Researcher: The target is a cytochrome b5 heme-binding domain-containing protein from Ostreococcus: MATRDGDGDAATTFTPATLRALVERSNGALCAFACDGVVFDATLGKDFYGVGGPYAALNGRDATRALATMKINVSDADEALGARGLTEEELKTLGEWRAKFESKYPRLGTFERRGEGN

The starting antibody Fv, numbered sequentially along each chain: VH: QVQLVQSGAEVQKPGASVKVSCKASGYSFMFDFINWVRQATGQGLEWMGWMEFFFGLIGYAQKFQGRVTLTRNTSISTAYMELTSLRSEDTAVYYCATLDEDPGKPSFYLDYWGQGTLVTVSS VL: DIQLTQSPSSLSASVGDSVTITCRASQGISNNLAWYQQRPGKVPEVLIYAADKLESGVPSRFSGSGSGTDFTLTISSLQPEDVATYYCQKGNKILWTFGQGTRLEIK

Predicted starting complex, target first:
Amino acid sequence: MATRDGDGDAATTFTPATLRALVERSNGALCAFACDGVVFDATLGKDFYGVGGPYAALNGRDATRALATMKINVSDADEALGARGLTEEELKTLGEWRAKFESKYPRLGTFERRGEGN
Amino acid sequence: QVQLVQSGAEVQKPGASVKVSCKASGYSFMFDFINWVRQATGQGLEWMGWMEFFFGLIGYAQKFQGRVTLTRNTSISTAYMELTSLRSEDTAVYYCATLDEDPGKPSFYLDYWGQGTLVTVSS
Amino acid sequence: DIQLTQSPSSLSASVGDSVTITCRASQGISNNLAWYQQRPGKVPEVLIYAADKLESGVPSRFSGSGSGTDFTLTISSLQPEDVATYYCQKGNKILWTFGQGTRLEIK
């Protein structure tokens, strides 16, 4: 378990591929997902995010659009878009989720899409 | 003040259906799992199912699979439980109840309960 | 399916007594167990979560213990307001179960 909540800036940058690989290699021991550029260690919530849980589709993925648009499925297109083009209402909803995760789960690092740079 | 306010008592005949509503007051269901639990007079608590309010995800207790339908209306922060093909043994108080925390909470207990809705099934 | 069986089904005790209620799970559930109190005419209220953690505002005379399959709720120095039915509840993943309840009366 990597827990860095409150430890300042997260040093690790994840991509879609490395985040999926991290979760997949854990063989069920780790749950993690990205929300609005931040990767959270959601292992304390594994009943929700683990195999068979209601949020399992988010595990190992960038959940930004799912959490903003109220649609549980995460497509490759959703991951490519991230927060781009979200309405003000969707951004507000995303922010509320981000705040809840900040209060509950340690940060593992940041999330970056290949080719999106900065 | 968090309050869950349920619809009023119902009297139904065998074979009919009933739909009970549960509305949050003083807070939003948006980030909650809403559970439905019933209790026949003098009997124990019986879990019926949960609905995750944000995505509309549902889990039913096996006993009620096929007879219970959980729905919601996000614009008015209201959850619904519909039970079909009613029998006399479905006479009970039906409660909605929520977890205190968001879906990431490791502890699974019900903090807030509605006042209950008595459903009476009689010929 | 995991079943929770409480013992005893009912009990009667005097003010000041210490009482113990047990809950047995049909399979191991680690510490994923809660205890509720339902006073007559009231909705259930949580007392204990995660097997042994006291909910905020619950008197310290209530305590829980156990893990795996065998769990215990203890009420020390019983008070008149403790007249209630007590339920254990499994809280994990996607399946939720209540024990059948233990009715406590004061004689």
């Amino acid at each position: 378990m990597a827990t860095r909540d409150g430890d300042g800036d997260a040093a690790t940058t994840f991509t879609p591929a490395t985040l999926r690989a991290l979760v997949e290699r854990s063989n069920g021991a780790l749950c993690a997902f990205a929300c609005d550029g931040v990767v959270f260690d959601a292992t304390l919530g594994k009943d929700f995010y683990g195999v068979g849980g209601p949020y399992a589709a988010l595990n190992g993925r960038d959940a930004t659009r799912a959490l903003a648009t109220m649609k549980i499925n995460v497509s490759d297109a959703d991951e490519a878009l991230g927060a781009r083009g979200l309405t003000e209402e969707e951004l507000k909803t995303l922010g509320e989720w981000r705040a809840k995760f900040e209060s509950k789960y340690p940060r593992l690092g940041t999330f970056e899409r290949r080719g999106e740079g900065n | 003040q968090v309050q869950l306010v349920q619809s009023g008592a119902e009297v139904q005949k065998p074979g009919a259906s009933v739909k009970v509503s549960c509305k949050a007051s003083g807070y939003s269901f948006m980030f909650d799992f809403i559970n439905w639990v019933r209790q026949a007079t003098g009997q124990g608590l019986e879990w019926m199912g949960w609905m995750e309010f944000f995505f509309g995800l549902i889990g039913y207790a096996q006993k009620f699979q096929g007879r219970v339908t959980l729905t919601r209306n996000t614009s008015i922060s209201t959850a619904y439980m519909e039970l079909t093909s009613l029998r006399s043994e479905d006479t009970a108080v039906y409660y909605c109840a929520t977890l205190d925390e968001d879906p990431g909470k490791p502890s699974f207990y019900l903090d807030y309960w509605g006042q209950g809705t008595l459903v009476t099934v009689s010929s | 399916d995991i079943q929770l069986t409480q013992s005893p089904s009912s009990l009667s005790a005097s003010v000041g007594d210490s009482v113990t209620i047990t809950c047995r799970a049909s399979q191991g559930i680690s510490n994923n167990l809660a205890w509720y109190q339902q006073r007559p005419g009231k909705v259930p209220e949580v007392l204990i979560y995660a097997a042994d953690k006291l909910e905020s505002g619950v008197p310290s005379r209530f305590s829980g213990s156990g893990s795996g399959t065998d769990f215990t709720l203890t009420i020390s120095s019983l008070q008149p307001e403790d007249v209630a039915t007590y339920y254990c509840q499994k809280g994990n993943k996607i399946l939720w179960t209540f024990g059948q309840g233990t009715r406590l009366e004061i004689k």

Modeller: Every structure and outcome here is computed, with nothing measured in a lab.

Researcher: Round one puts tyrosine in place of H:Phe54 and glutamine in place of H:Phe55 in CDR-H2, and asparagine in place of H:Asp102 in CDR-H3. What happens?

Modeller: Predicted binding is sharply reduced. Among the target's residues, which carry no prefix, H:Phe54 originally meets Leu67, Met70, Thr93 and Trp97, and H:Phe55 meets Tyr55, Ala66, Leu67, Met70, Lys71 and Ile72. Added polarity probably suits this largely hydrophobic patch poorly, though the variant has no reliable pose.

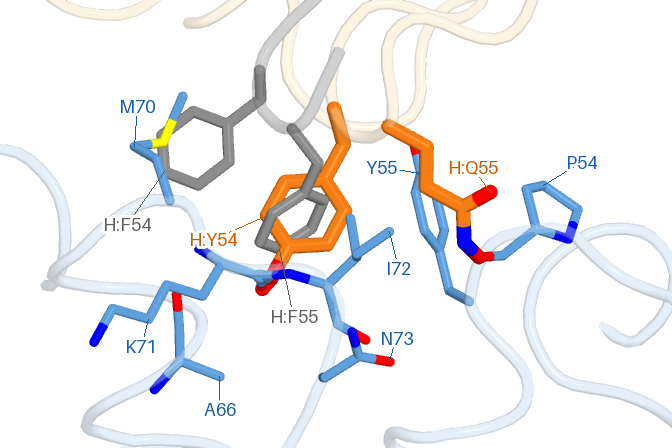
Swaps H:Phe54Tyr and H:Phe55Gln near Tyr55, Met70 and Ile72, with old side chains gray, new ones orange and target residues blue. In every panel, a dashed line is a polar contact in that particular model; a bond that most other predictions lack is treated as absent in the text.

Researcher: What about valine in place of H:Met30 and methionine in place of H:Phe31 in CDR-H1, with tyrosine in place of H:Phe108 in CDR-H3?

Modeller: That scores below the start. Position 30 loses Met70, and position 31 loses Glu96, Trp97 and Lys100. H:Phe108 rested against Asp47 and Phe48, whereas tyrosine only grazes Asp47.

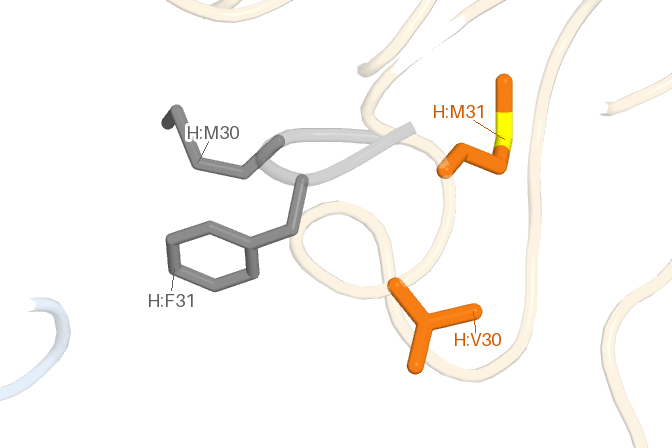
Swaps H:Phe31Met and H:Met30Val, with the old binder overlaid on the new pose and no target residue close enough to draw.

Researcher: Glutamate in place of H:Phe55, serine in place of H:Asp102 and tyrosine in place of H:Phe108?

Modeller: The set is predicted to be very harmful. No trustworthy pose emerges, but burying a charge beside Leu67 and Ile72 would plausibly be costly.

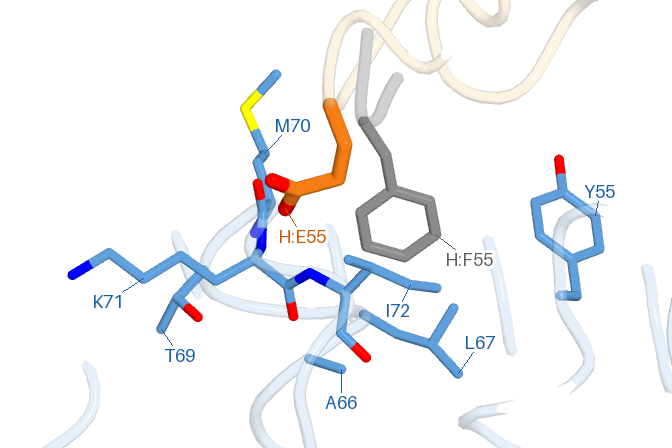
Swap H:Phe55Glu, overlaid on the earlier pose, near Tyr55, Leu67 and Ile72.

Researcher: Tryptophan in place of H:Phe31, leucine in place of H:Phe33, also in CDR-H1, and asparagine in place of H:Pro106 in CDR-H3?

Modeller: This underperforms in silico. Tryptophan keeps position 31's partners, and position 106 stays clear of the target. Leucine retains Phe48 but loses Pro54 and Tyr55, suggesting that position 33 needs the ring's reach.

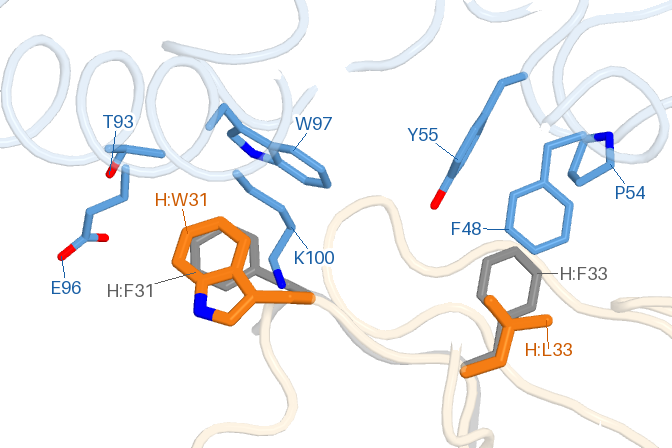
Swaps H:Phe31Trp and H:Phe33Leu near Phe48, Tyr55 and Trp97.

Researcher: Threonine in place of H:Gly104, asparagine in place of H:Lys105 and, in CDR-L3, tyrosine in place of L:Trp96?

Modeller: Predicted binding is improved, and all three carry forward in the current lead. None steadily touches the target before or after, and H:Met30 loses Met70, so the contacts don't explain the gain.

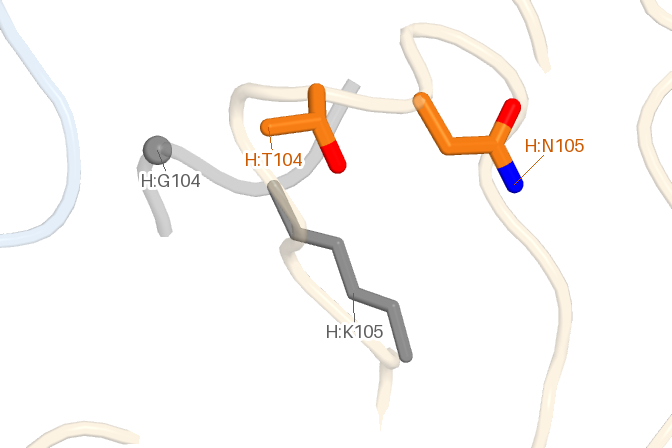
Swaps H:Gly104Thr and H:Lys105Asn, with the old binder overlaid on the new pose and no target residue close enough to draw.

Researcher: Arginine in place of H:Phe33, asparagine in place of H:Phe54 and, in CDR-H3, glutamate in place of H:Asp100?

Modeller: This scores far below the current lead, with no dependable pose. H:Asp100 had no stable contact, so I suspect the exchange of two interface rings for polar groups.

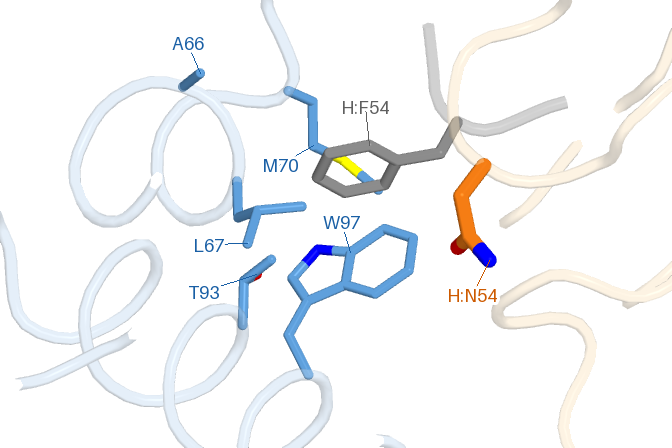
Swap H:Phe54Asn near Leu67, Met70 and Trp97.

Researcher: Leucine in place of H:Phe54, methionine in place of H:Phe55 and, in CDR-L3, leucine in place of L:Ile94?

Modeller: The round is predicted to diminish binding greatly. Position 94 keeps Phe48 and Pro54. However, position 54 loses Leu67 and Thr93, while position 55 gains Trp97 but loses Tyr55, Ala66, Leu67 and Lys71. Hydrophobicity alone seems insufficient without the broad rings.

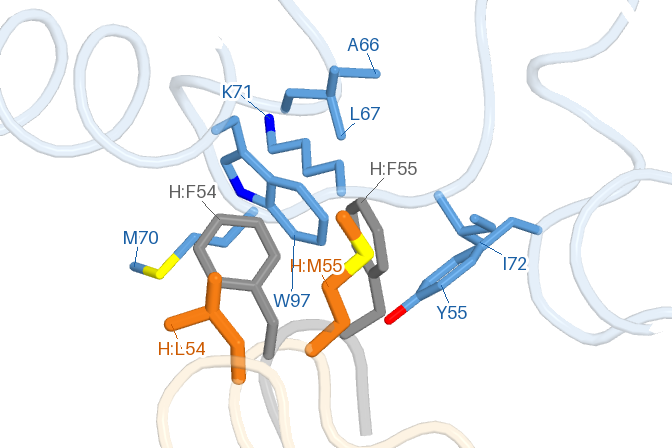
Swaps H:Phe55Met and H:Phe54Leu near Met70, Ile72 and Trp97.

Researcher: Tryptophan in place of H:Glu52 in CDR-H2, isoleucine in place of H:Phe108 and threonine in place of L:Lys93 in CDR-L3?

Modeller: Predicted binding falls steeply, and the pose is uncertain. In the current lead, H:Glu52 hydrogen-bonds to Tyr55, H:Phe108 lies against Phe48, and L:Lys93 has a backbone hydrogen bond with Asp47. Tryptophan cannot accept a hydrogen bond as glutamate does, which may contribute.

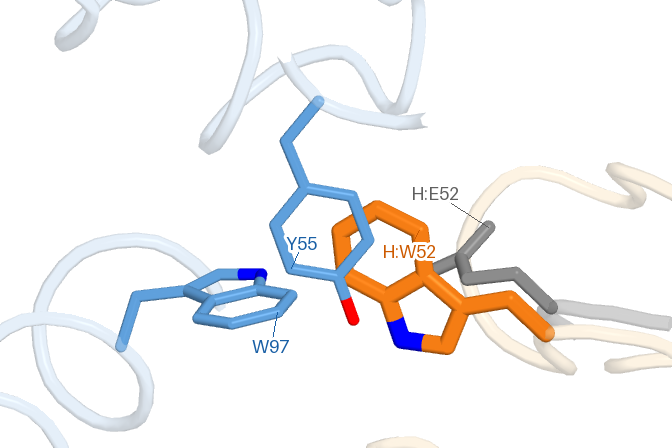
Swap H:Glu52Trp near Tyr55 and Trp97.

Researcher: Within CDR-H3, asparagine in place of H:Leu99, glycine in place of H:Asp102 and tyrosine in place of H:Ser107?

Modeller: Together they are predicted to boost binding, and this becomes the current lead. Position 99 gives up Phe48, the glycine just brushes it, and position 107 stays out of contact. Meanwhile H:Phe55 loses Leu67, and H:Pro103 trades Lys104 for Phe48, Tyr55 and Trp97. Perhaps glycine's flexibility lets the proline settle against those rings, but no swap is isolated.

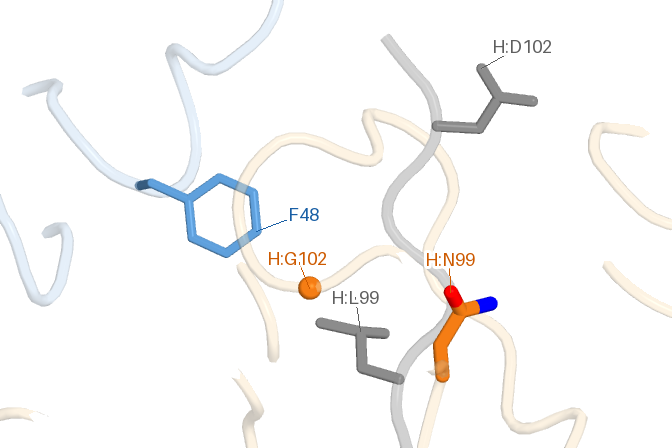
Swaps H:Leu99Asn and H:Asp102Gly near Phe48.

Researcher: Isoleucine in place of H:Met30, asparagine in place of H:Phe54 and glycine in place of L:Asn92 in CDR-L3?

Modeller: It underperforms heavily in silico. Isoleucine sits more firmly against Met70, and position 92 still only skims Asp47. The small, polar asparagine loses Leu67 and Thr93, the likelier cost.

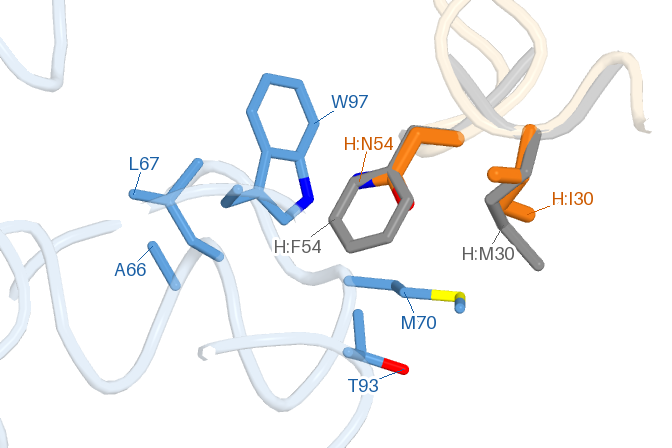
Swaps H:Phe54Asn and H:Met30Ile near Leu67, Met70 and Thr93.

Researcher: Aspartate in place of H:Glu52, asparagine in place of H:Phe54 and glutamate in place of H:Asp100?

Modeller: Predicted binding is greatly reduced. Aspartate preserves the hydrogen bond to Tyr55, and position 100 remains uninvolved. Asparagine keeps only Trp97, again implicating the missing ring.

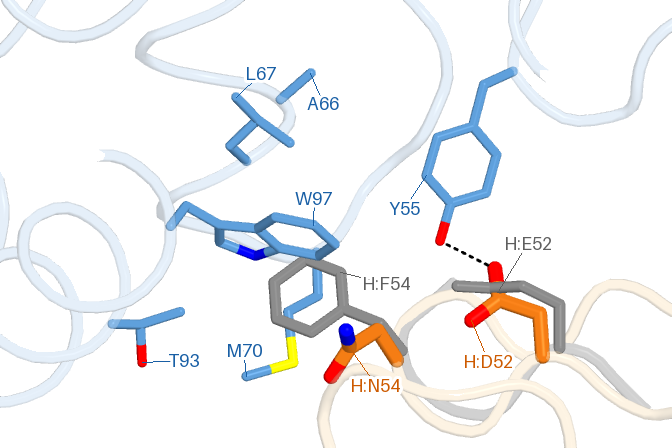
Swaps H:Phe54Asn and H:Glu52Asp near Tyr55, Met70 and Trp97.

Researcher: Leucine in place of H:Phe33, isoleucine in place of H:Phe55 and valine in place of H:Pro103?

Modeller: That scores below the current lead. Valine keeps proline's partners, and H:Met30 gains Thr93, Glu96 and Trp97. Yet leucine holds only Phe48 and isoleucine only Met70 and Ile72, so both lose Tyr55, probably for lack of reach.

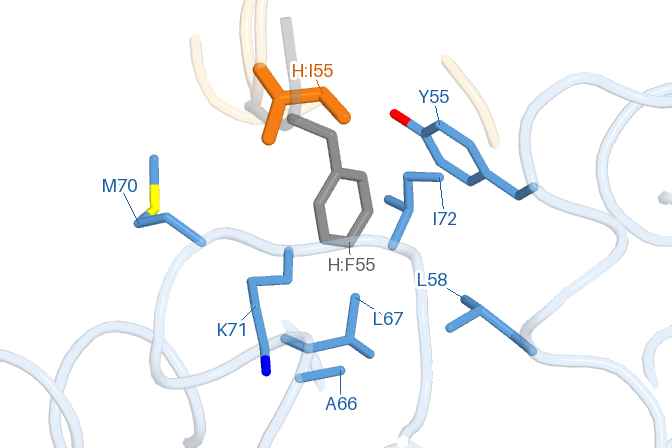
Swap H:Phe55Ile near Tyr55, Met70 and Ile72.

Researcher: Tyrosine in place of H:Phe31, glycine in place of H:Phe55 and valine in place of L:Ile94?

Modeller: These are predicted to be strongly harmful, leaving no credible pose. Glycine presumably leaves the space between Tyr55 and Ile72 empty, and valine may not span Asp47, Phe48 and Pro54 as L:Ile94 does.

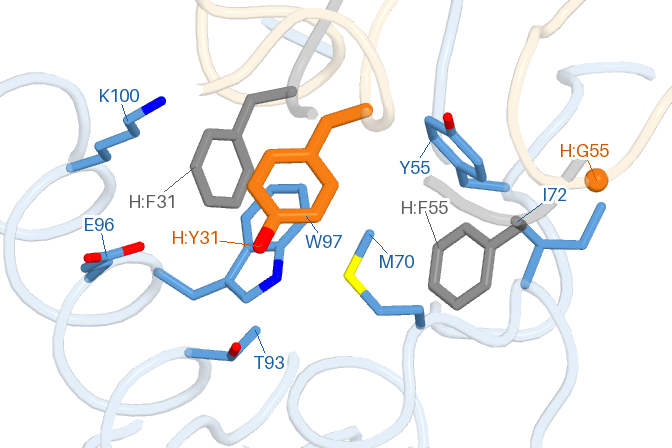
Swaps H:Phe31Tyr and H:Phe55Gly near Tyr55, Ile72 and Trp97.

Researcher: Leucine in place of H:Phe31, proline in place of H:Phe33 and aspartate in place of H:Asn105?

Modeller: The variant scores well below the current lead. Leucine keeps position 31's partners, and position 105 still grazes Phe48. Proline loses Phe48, Pro54 and Tyr55 and may distort the backbone, making it the main suspect.

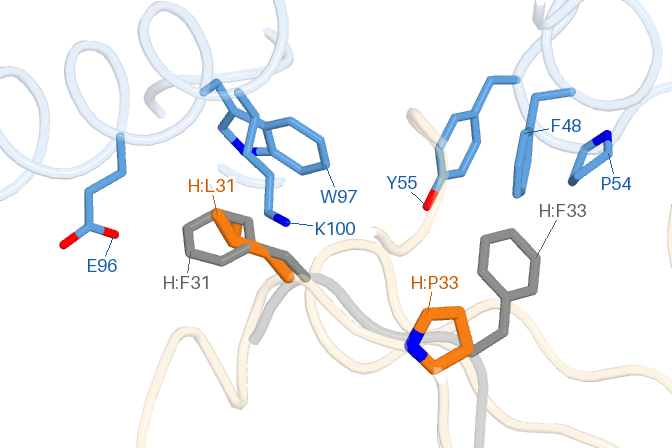
Swaps H:Phe31Leu and H:Phe33Pro near Phe48, Tyr55 and Trp97.

Researcher: Glutamate in place of H:Phe31, serine in place of H:Phe55 and leucine in place of H:Pro106?

Modeller: Predicted binding drops sharply, and no pose is convincing. Glutamate could repel Glu96, serine offers little nonpolar surface, and the proline had been touching Leu44.

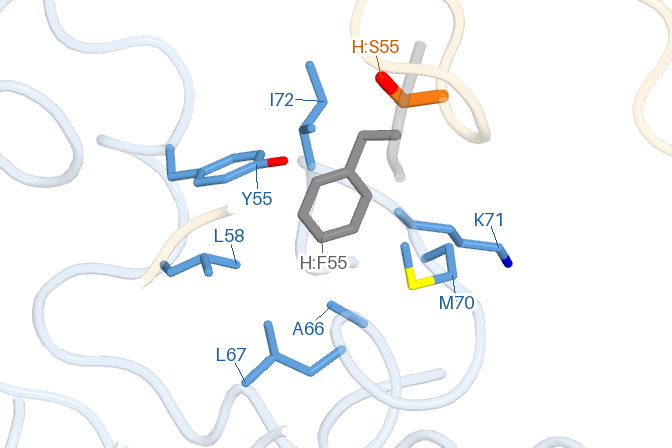
Swap H:Phe55Ser near Tyr55, Met70 and Ile72.

Researcher: Which design is best overall?

Modeller: The one combining rounds five and nine, which scores far above the start and has a confidently predicted interface: VH: QVQLVQSGAEVQKPGASVKVSCKASGYSFMFDFINWVRQATGQGLEWMGWMEFFFGLIGYAQKFQGRVTLTRNTSISTAYMELTSLRSEDTAVYYCATNDEGPTNPYFYLDYWGQGTLVTVSS VL: DIQLTQSPSSLSASVGDSVTITCRASQGISNNLAWYQQRPGKVPEVLIYAADKLESGVPSRFSGSGSGTDFTLTISSLQPEDVATYYCQKGNKILYTFGQGTRLEIK

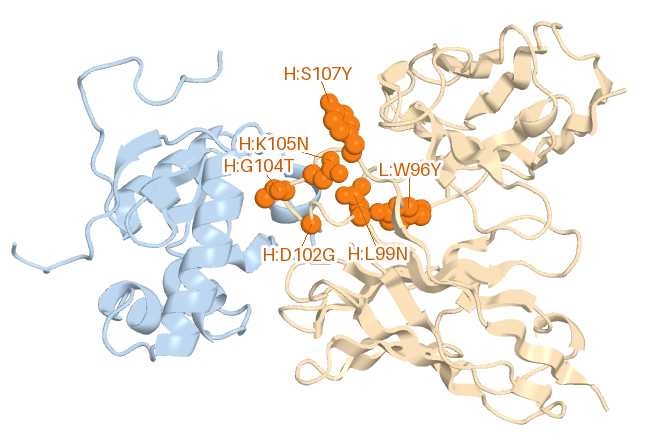
The final complex, with the target pale blue, the binder pale orange and side chains that differ from the start as orange spheres.

Researcher: What does this target want?

Modeller: The predictions favor aromatic rings on its hydrophobic surface: H:Phe54 against Leu67, Met70 and Trp97, H:Phe55 between Tyr55 and Ile72, H:Phe33 and H:Phe108 against Phe48, and H:Phe31 against Trp97. H:Trp50, H:Leu57 and L:Ile94 add nonpolar cover around Pro54.

They also favor a CDR-H3 that seats compact side chains closely, with H:Pro103 among the target's rings and H:Thr104 now against Lys100, Phe101, Lys104 and Tyr105. The polar anchors are acidic H:Glu52 to Tyr55, H:Glu101's salt bridge to Lys104, and L:Lys93's backbone bond with Asp47.

Although swaps always come in groups, the predictions argue against smaller, polar or charged replacements at heavy-chain positions 33, 54 and 55.